# Designing a minibinder against a bacterial DUF664 protein

The target is a bacterial DUF664 domain-containing protein, or possibly one domain of it: MALEGSMERLEIIEALEQFPKILEAEVAGLTDAMLRYRPAEGEWSINEVTGHLRDVAENWYKRFYMVWSQTDPLFVSFDGEALARERAYQDARPEVFLAEMKEHTIKTVELLAHAVDWTRLGMQPGVGRRTLKQFAASLVAHEQEHLSQIRTLKSAQETGIPA

The starting design is a 90-residue minibinder: MKSFKEELLEFIAEKSKVAQYAIIDDFLAYIYKKGDNLTDEDKEIKIELEKILSKFDPKLVEKLYKQLDKFKYYDDGFDPREYVKRMKRR

This is the structural model for those sequences.
Amino acid sequence: MALEGSMERLEIIEALEQFPKILEAEVAGLTDAMLRYRPAEGEWSINEVTGHLRDVAENWYKRFYMVWSQTDPLFVSFDGEALARERAYQDARPEVFLAEMKEHTIKTVELLAHAVDWTRLGMQPGVGRRTLKQFAASLVAHEQEHLSQIRTLKSAQETGIPA
Amino acid sequence: MKSFKEELLEFIAEKSKVAQYAIIDDFLAYIYKKGDNLTDEDKEIKIELEKILSKFDPKLVEKLYKQLDKFKYYDDGFDPREYVKRMKRR
């Protein structure tokens, strides 16, 4: 499932750079009802997934910056479910999340393209020690998984179209 | 029929400035690694890439040249021709 083992530096940079536009197009034109639909108790709506991706973009920019600025840094724990509850993404408009995600993504792409030795290490609690390249590829894979999740949520709400 | 040089330059022209920098960085590092094994086409490509790079912030250009050595290629195996073919098919 992981793309990080086969992705090259340039593929990673391009995928990260293009993702906010792809996500924006994916959620464009959806009604509030479609954005807020939760398929089951404890499962996220499109709004919540999109807000989560905004938090992921911010968190990973900070982590990439730590790898650039420190030797083998230990990452701060990240609890995406807690943040989604605290920030009430279900009640917000995705345009705000998309704008913020784009800003963090631009910084990440510039950092990865310009200055960073991709063999530098960081330590992620619960995952282990990995290179910058491995972390960046994992971010691409994570973004693609959530994009697939959003597409499934859209398909589940359409009538007359087989799943 | 387009040469690889022509395909590469068209491919780069479609990219953002950040992506152009990253692509040029990797191709020049590939050329640096080849050393004495450069083909005439590789030499022509180098000239064209350096023309594009001359439009970037001189500090970024200086940094790029200082980092052409092995630190960027820890997973050695980058092949510019396969990369361009793969990326154009997507």

The site spans two stretches of the target. One, mostly helical, runs from Glu8 to Glu17. The other follows a helix through Val109, Glu110, Ala113 and His114 into a loop carrying Val116, Asp117 and Arg120. All structures and binding effects here are computed, and none is measured.

## Binder helix 2 and the loop before it

What happens with phenylalanine in place of the binder's Val18, which rests against the target's Val109 and Glu110? The mutation is predicted to be harmless but no real help, so the starting design stays. The ring keeps both contacts and reaches the target's Ile106, while binder Tyr74 leaves the target's Trp118. There seems to be room here, but little reward for filling it.

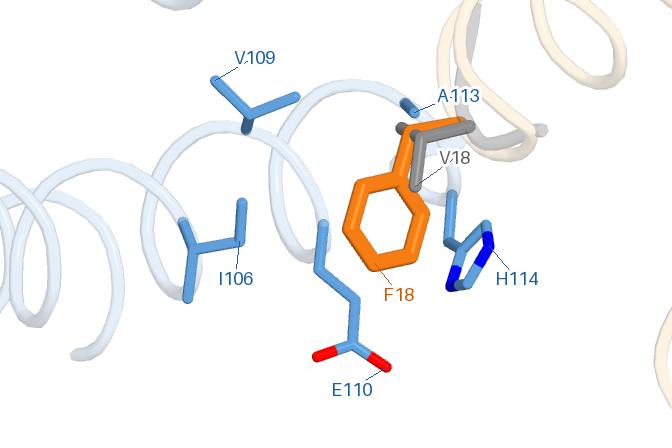
Phenylalanine in place of Val18 near target Val109 and Glu110, with the old side chain gray, the new one orange and target residues blue. Dashes in these pictures mark polar contacts in a single prediction; the text counts only contacts that most of the models share.

The binder's loop residue Ser16 hydrogen-bonds to the target's Glu17. How does aspartate do in its place? Predicted affinity falls sharply, and no reliable bound arrangement emerges. Aspartate is larger than serine and normally cannot donate a hydrogen bond to glutamate, so it probably fits poorly.

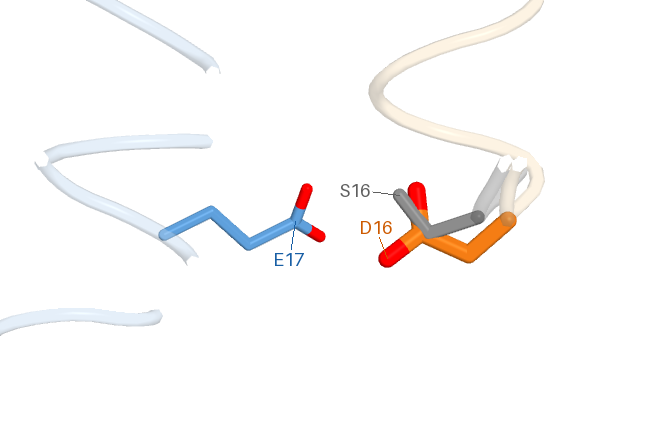
Aspartate in place of Ser16, overlaid on the earlier pose, with target Glu17.

Binder Asp26 forms a salt bridge with the target's Arg9 and touches its Leu10. What about phenylalanine in its place? This is computed to be unfavorable, and the binder's placement becomes uncertain. The ring gives up the charge pairing, which may be part of the cost.

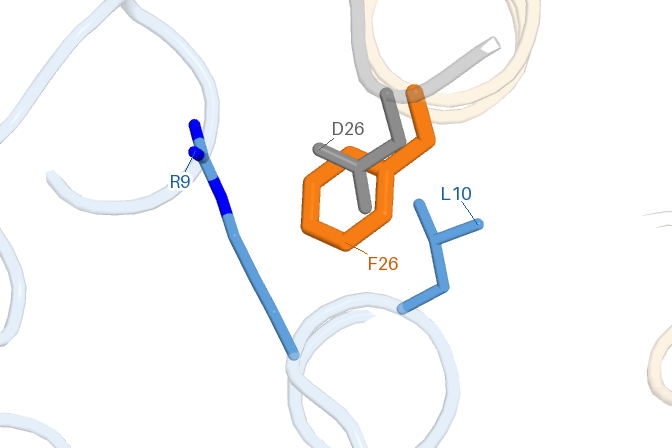
Phenylalanine in place of Asp26, with target Arg9 and Leu10.

Next door, binder Asp25 also pairs with the target's Arg9. What does asparagine in its place do? Predicted affinity rises greatly, and this becomes the best design so far. The binder shifts, leaving Asn25 only grazing the target's Arg9 and Val116. Binder Tyr73 meets Arg9, and Tyr74 leaves Trp118. These contacts do not readily explain the gain, though one acid beside Arg9 may be enough, with a second costly to shield from water.

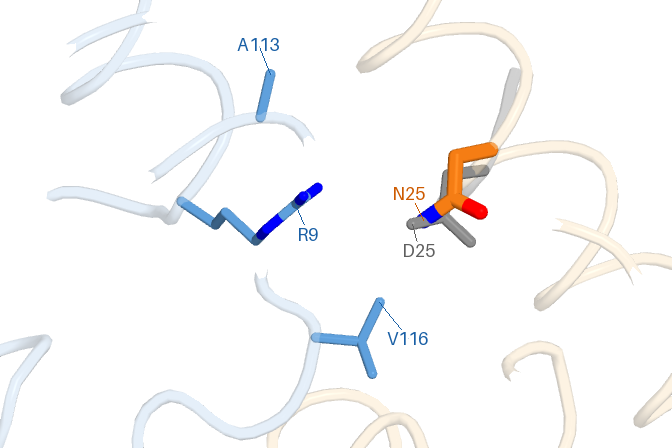
Asparagine in place of Asp25, with target Arg9, Ala113 and Val116.

With Asn25 carried forward, how does proline fare in place of Asp26, still paired with the target's Arg9? It is predicted to be very harmful. Proline hardly reaches Arg9, the binder moves, and its Arg86 loses a salt bridge to the target's Glu11. Besides removing the charge, proline probably distorts helix 2, since its backbone nitrogen cannot donate a hydrogen bond.

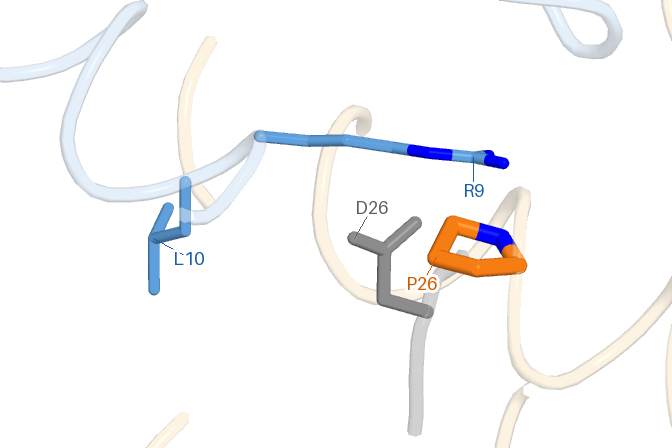
Proline in place of Asp26, with target Arg9 and Leu10.

Does aspartate in place of Ser16, the partner of the target's Glu17, behave differently alongside Asn25? Again it is computed to be strongly unfavorable, with no trustworthy placement. The same result in two backgrounds suggests a local mismatch.

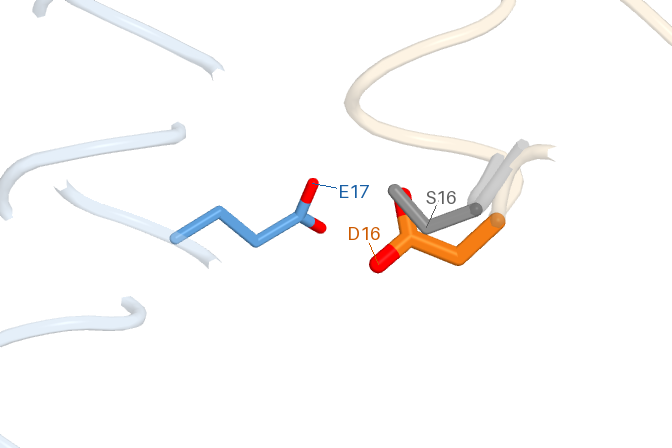
Aspartate in place of Ser16 in the Asn25 design, overlaid on the earlier pose, with target Glu17.

## Helix 4 and the contacts with Arg9, Glu14 and Glu17

In binder helix 4, Lys63 just brushes the target's His114. What follows from glutamate in its place? Predicted affinity falls. The glutamate only skims the target's Trp68, and the binder repositions, gaining hydrogen bonds to the target's backbone but losing packing against Arg9, Leu10 and Glu110. Reversing a peripheral charge may thus disturb distant contacts.

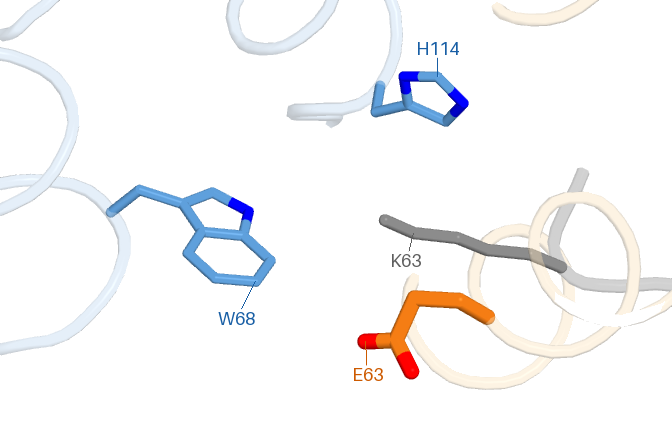
Glutamate in place of Lys63, with target Trp68 and His114.

How about histidine in place of the binder's Ser16, opposite the target's Glu17? The mutation is predicted to be very harmful, and the complex cannot be modelled with confidence. Histidine can donate a hydrogen bond, so its size or geometry is the likelier problem.

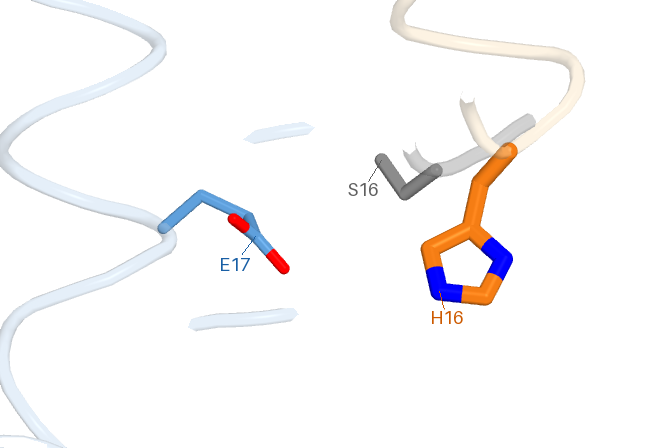
Histidine in place of Ser16, with target Glu17.

Binder Lys15 makes a salt bridge with the target's Glu14. What does arginine in its place bring? It is computed to be unfavorable. The bridge survives and binder Arg86 gains one with the target's Glu8, but binder Tyr73 and Met87 lose contact with Arg9 and Glu14, respectively. Charge alone seems insufficient, and lysine's slimmer tip may fit better.

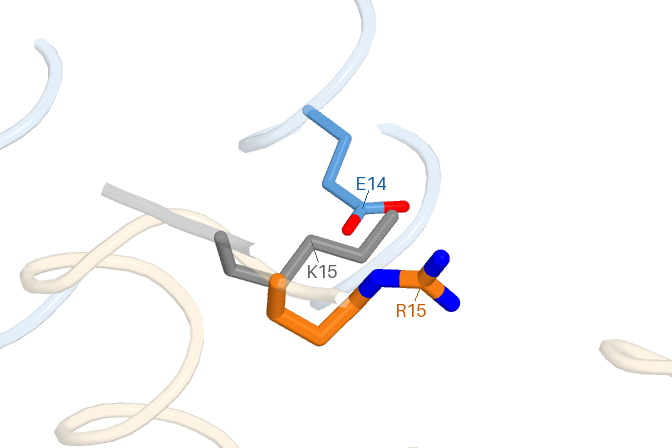
Arginine in place of Lys15, with target Glu14.

What if leucine stands in place of the binder's Asp26, beside the target's Arg9 and Leu10? Predicted affinity drops. Leucine lies against both, and new hydrogen bonds form around the target's Ala113 and His114, but the salt bridges to Arg9 and Glu11 disappear. The new contacts apparently cannot replace what aspartate supplies.

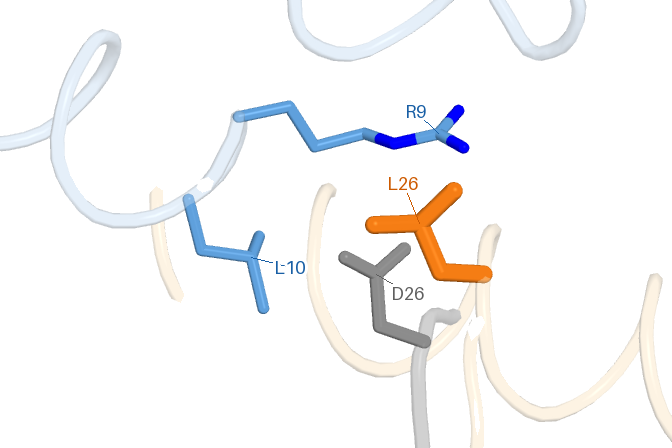
Leucine in place of Asp26, with target Arg9 and Leu10.

And isoleucine in place of Lys15, the binder's link to the target's Glu14? This is computed to be highly unfavorable, leaving the binding mode unresolved. Isoleucine cannot form the salt bridge, which plausibly explains why it fares worse than arginine.

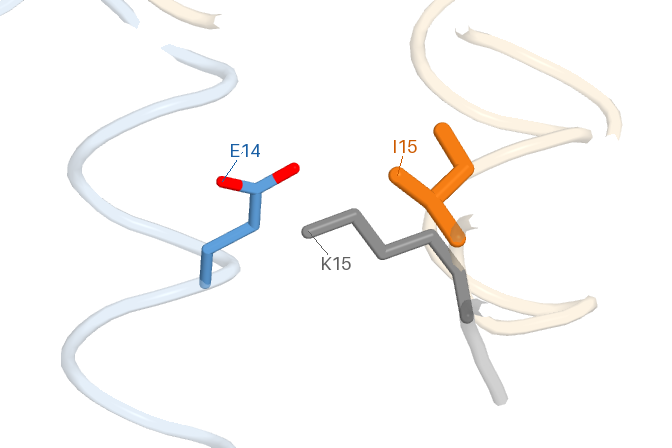
Isoleucine in place of Lys15, with target Glu14.

Binder Ser16 faces the negatively charged Glu17 of the target, so how does lysine do in its place? Predicted affinity falls steeply, again without a dependable pose. Acidic, aromatic and basic replacements all fare badly, suggesting that this loop position needs serine's small size and short hydrogen bond.

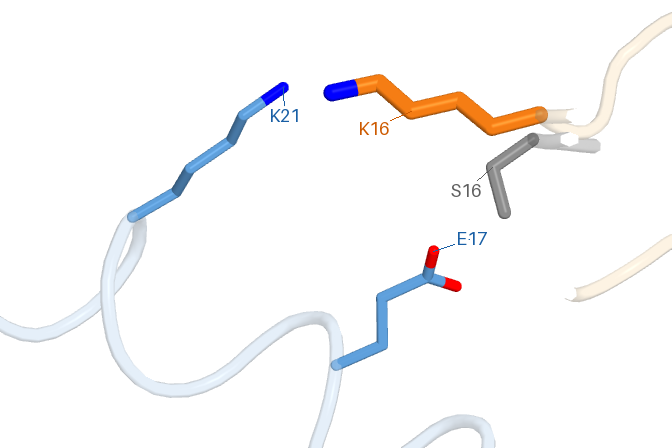
Lysine in place of Ser16, overlaid on the earlier pose, with target Glu17 and Lys21.

## The target's Glu110 to Asp117 stretch, and Leu10

Tyr21 in binder helix 2 leans on the target's His114. What is the effect of lysine in its place? It is predicted to be very helpful, and the design with Lys21 and Asn25 is now the best design so far. Lys21 forms a salt bridge with the target's Glu110. As the binder shifts, Asn25 hydrogen-bonds to the backbone of the target's Ala113 and the backbone of binder Ala22 bonds to Arg9, while some packing on Arg9, Leu10 and Val116 is lost. The new charge pair and the reseating probably both contribute.

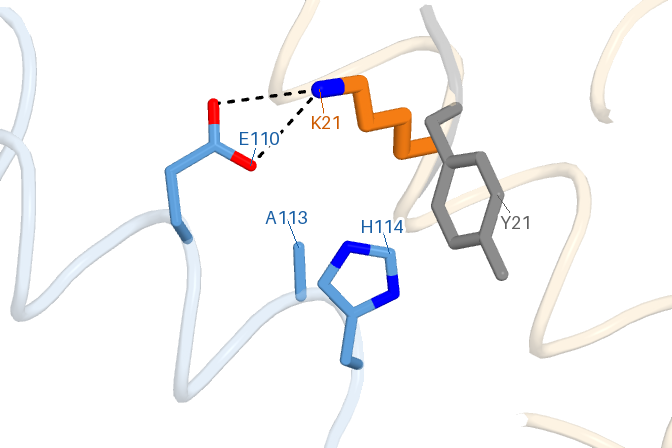
Lysine in place of Tyr21, with target Glu110, Ala113 and His114.

The binder's loop residue Lys72 lies at the edge of contact with the target's Asp117. How does tyrosine in its place compare? Predicted affinity declines. Tyrosine is just as marginal a contact, although binder Gln67 gains packing on His114 and Arg90 a salt bridge with Glu11. The contacts leave the decline unexplained, but lysine may offer some longer-range attraction to Asp117.

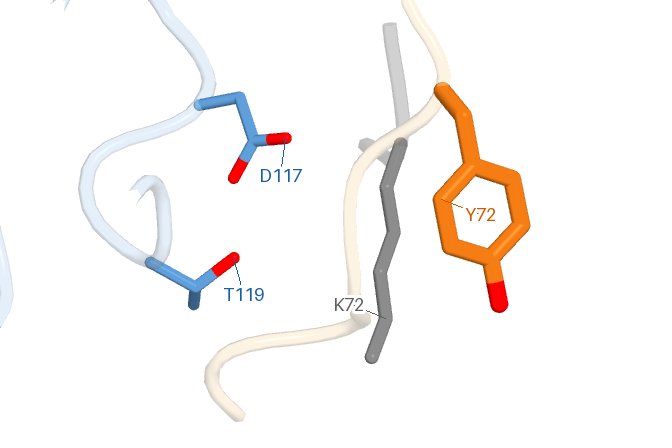
Tyrosine in place of Lys72, with target Asp117 and Thr119.

Leu64 in binder helix 4 sits against the target's Val116. What comes of phenylalanine in its place? The mutation is computed to be strongly unfavorable. The ring still touches Val116 and no other contact changes, so the cause is unclear. It may crowd the interface or the binder's own helices.

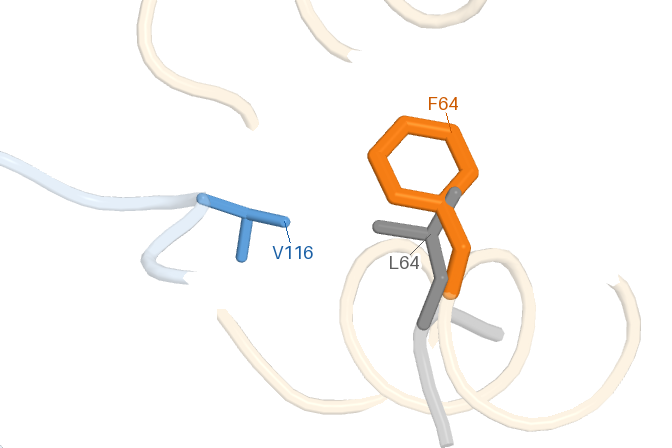
Phenylalanine in place of Leu64, with target Val116.

Binder Ile23 nestles against the target's Leu10. What happens with alanine in its place? It is predicted to be harmful. Alanine still touches Leu10, and binder Phe11 now does too, but a methyl group probably covers this hydrophobic residue less well than isoleucine does.

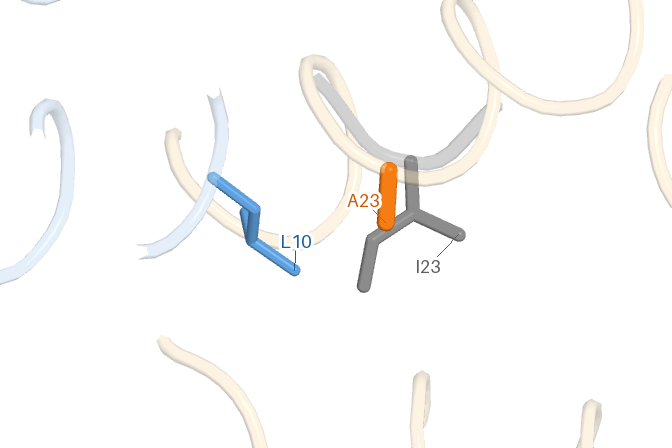
Alanine in place of Ile23, with target Leu10.

How does glutamate perform in place of the binder's Asp26, which now both packs and pairs with the target's Arg9? Predicted affinity falls a long way. Glutamate keeps the salt bridge and touches Leu10, with further packing gained elsewhere. However, binder Ala22 loses its backbone hydrogen bond to Arg9, and Phe71 leaves the target's Arg120. Taken with phenylalanine, proline and leucine, this suggests that the position needs aspartate's short reach as well as its charge.

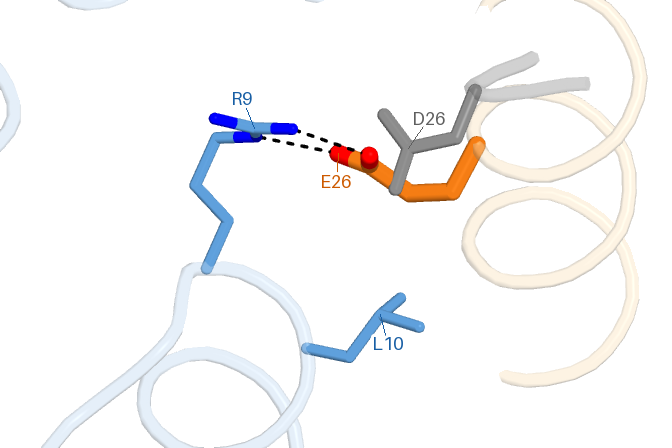
Glutamate in place of Asp26, with target Arg9 and Leu10.

## The interface as a whole

The best design overall has lysine in place of Tyr21 and asparagine in place of Asp25: MKSFKEELLEFIAEKSKVAQKAIINDFLAYIYKKGDNLTDEDKEIKIELEKILSKFDPKLVEKLYKQLDKFKYYDDGFDPREYVKRMKRR

Its interface is modelled with confidence, and its predicted affinity is far above that of the starting design.

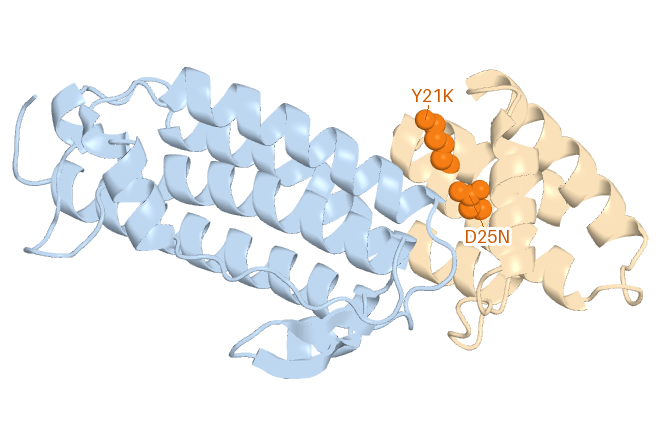
The final complex, with the target pale blue, the binder pale orange and the side chains that differ from the start as orange spheres.

The predictions favor a binder that meets this target's charges with side chains of the right length: Lys15 for the target's Glu14, Lys21 for its Glu110 and Asp26 for its Arg9. They also favor a small Ser16 bonding to the target's Glu17, and a neutral Asn25 bonding to the backbone of its Ala113.

Aliphatic side chains suit the hydrophobic patches, with binder Ile23 on the target's Leu10 and Leu64 on its Val116. Val18 covers Val109, where phenylalanine is tolerated without gain. Binder Ala22, Gln67, Leu68, Phe71, Arg86 and Met87 complete the modelled interface, though no round varies them.

The predictions argue against enlarging Ser16 or Leu64, shrinking Ile23, keeping an acid at position 25, or trading away the positive charge of Lys63 or Lys72. At Lys15 and Asp26, even replacements that preserve the charge and the salt bridge lower predicted affinity.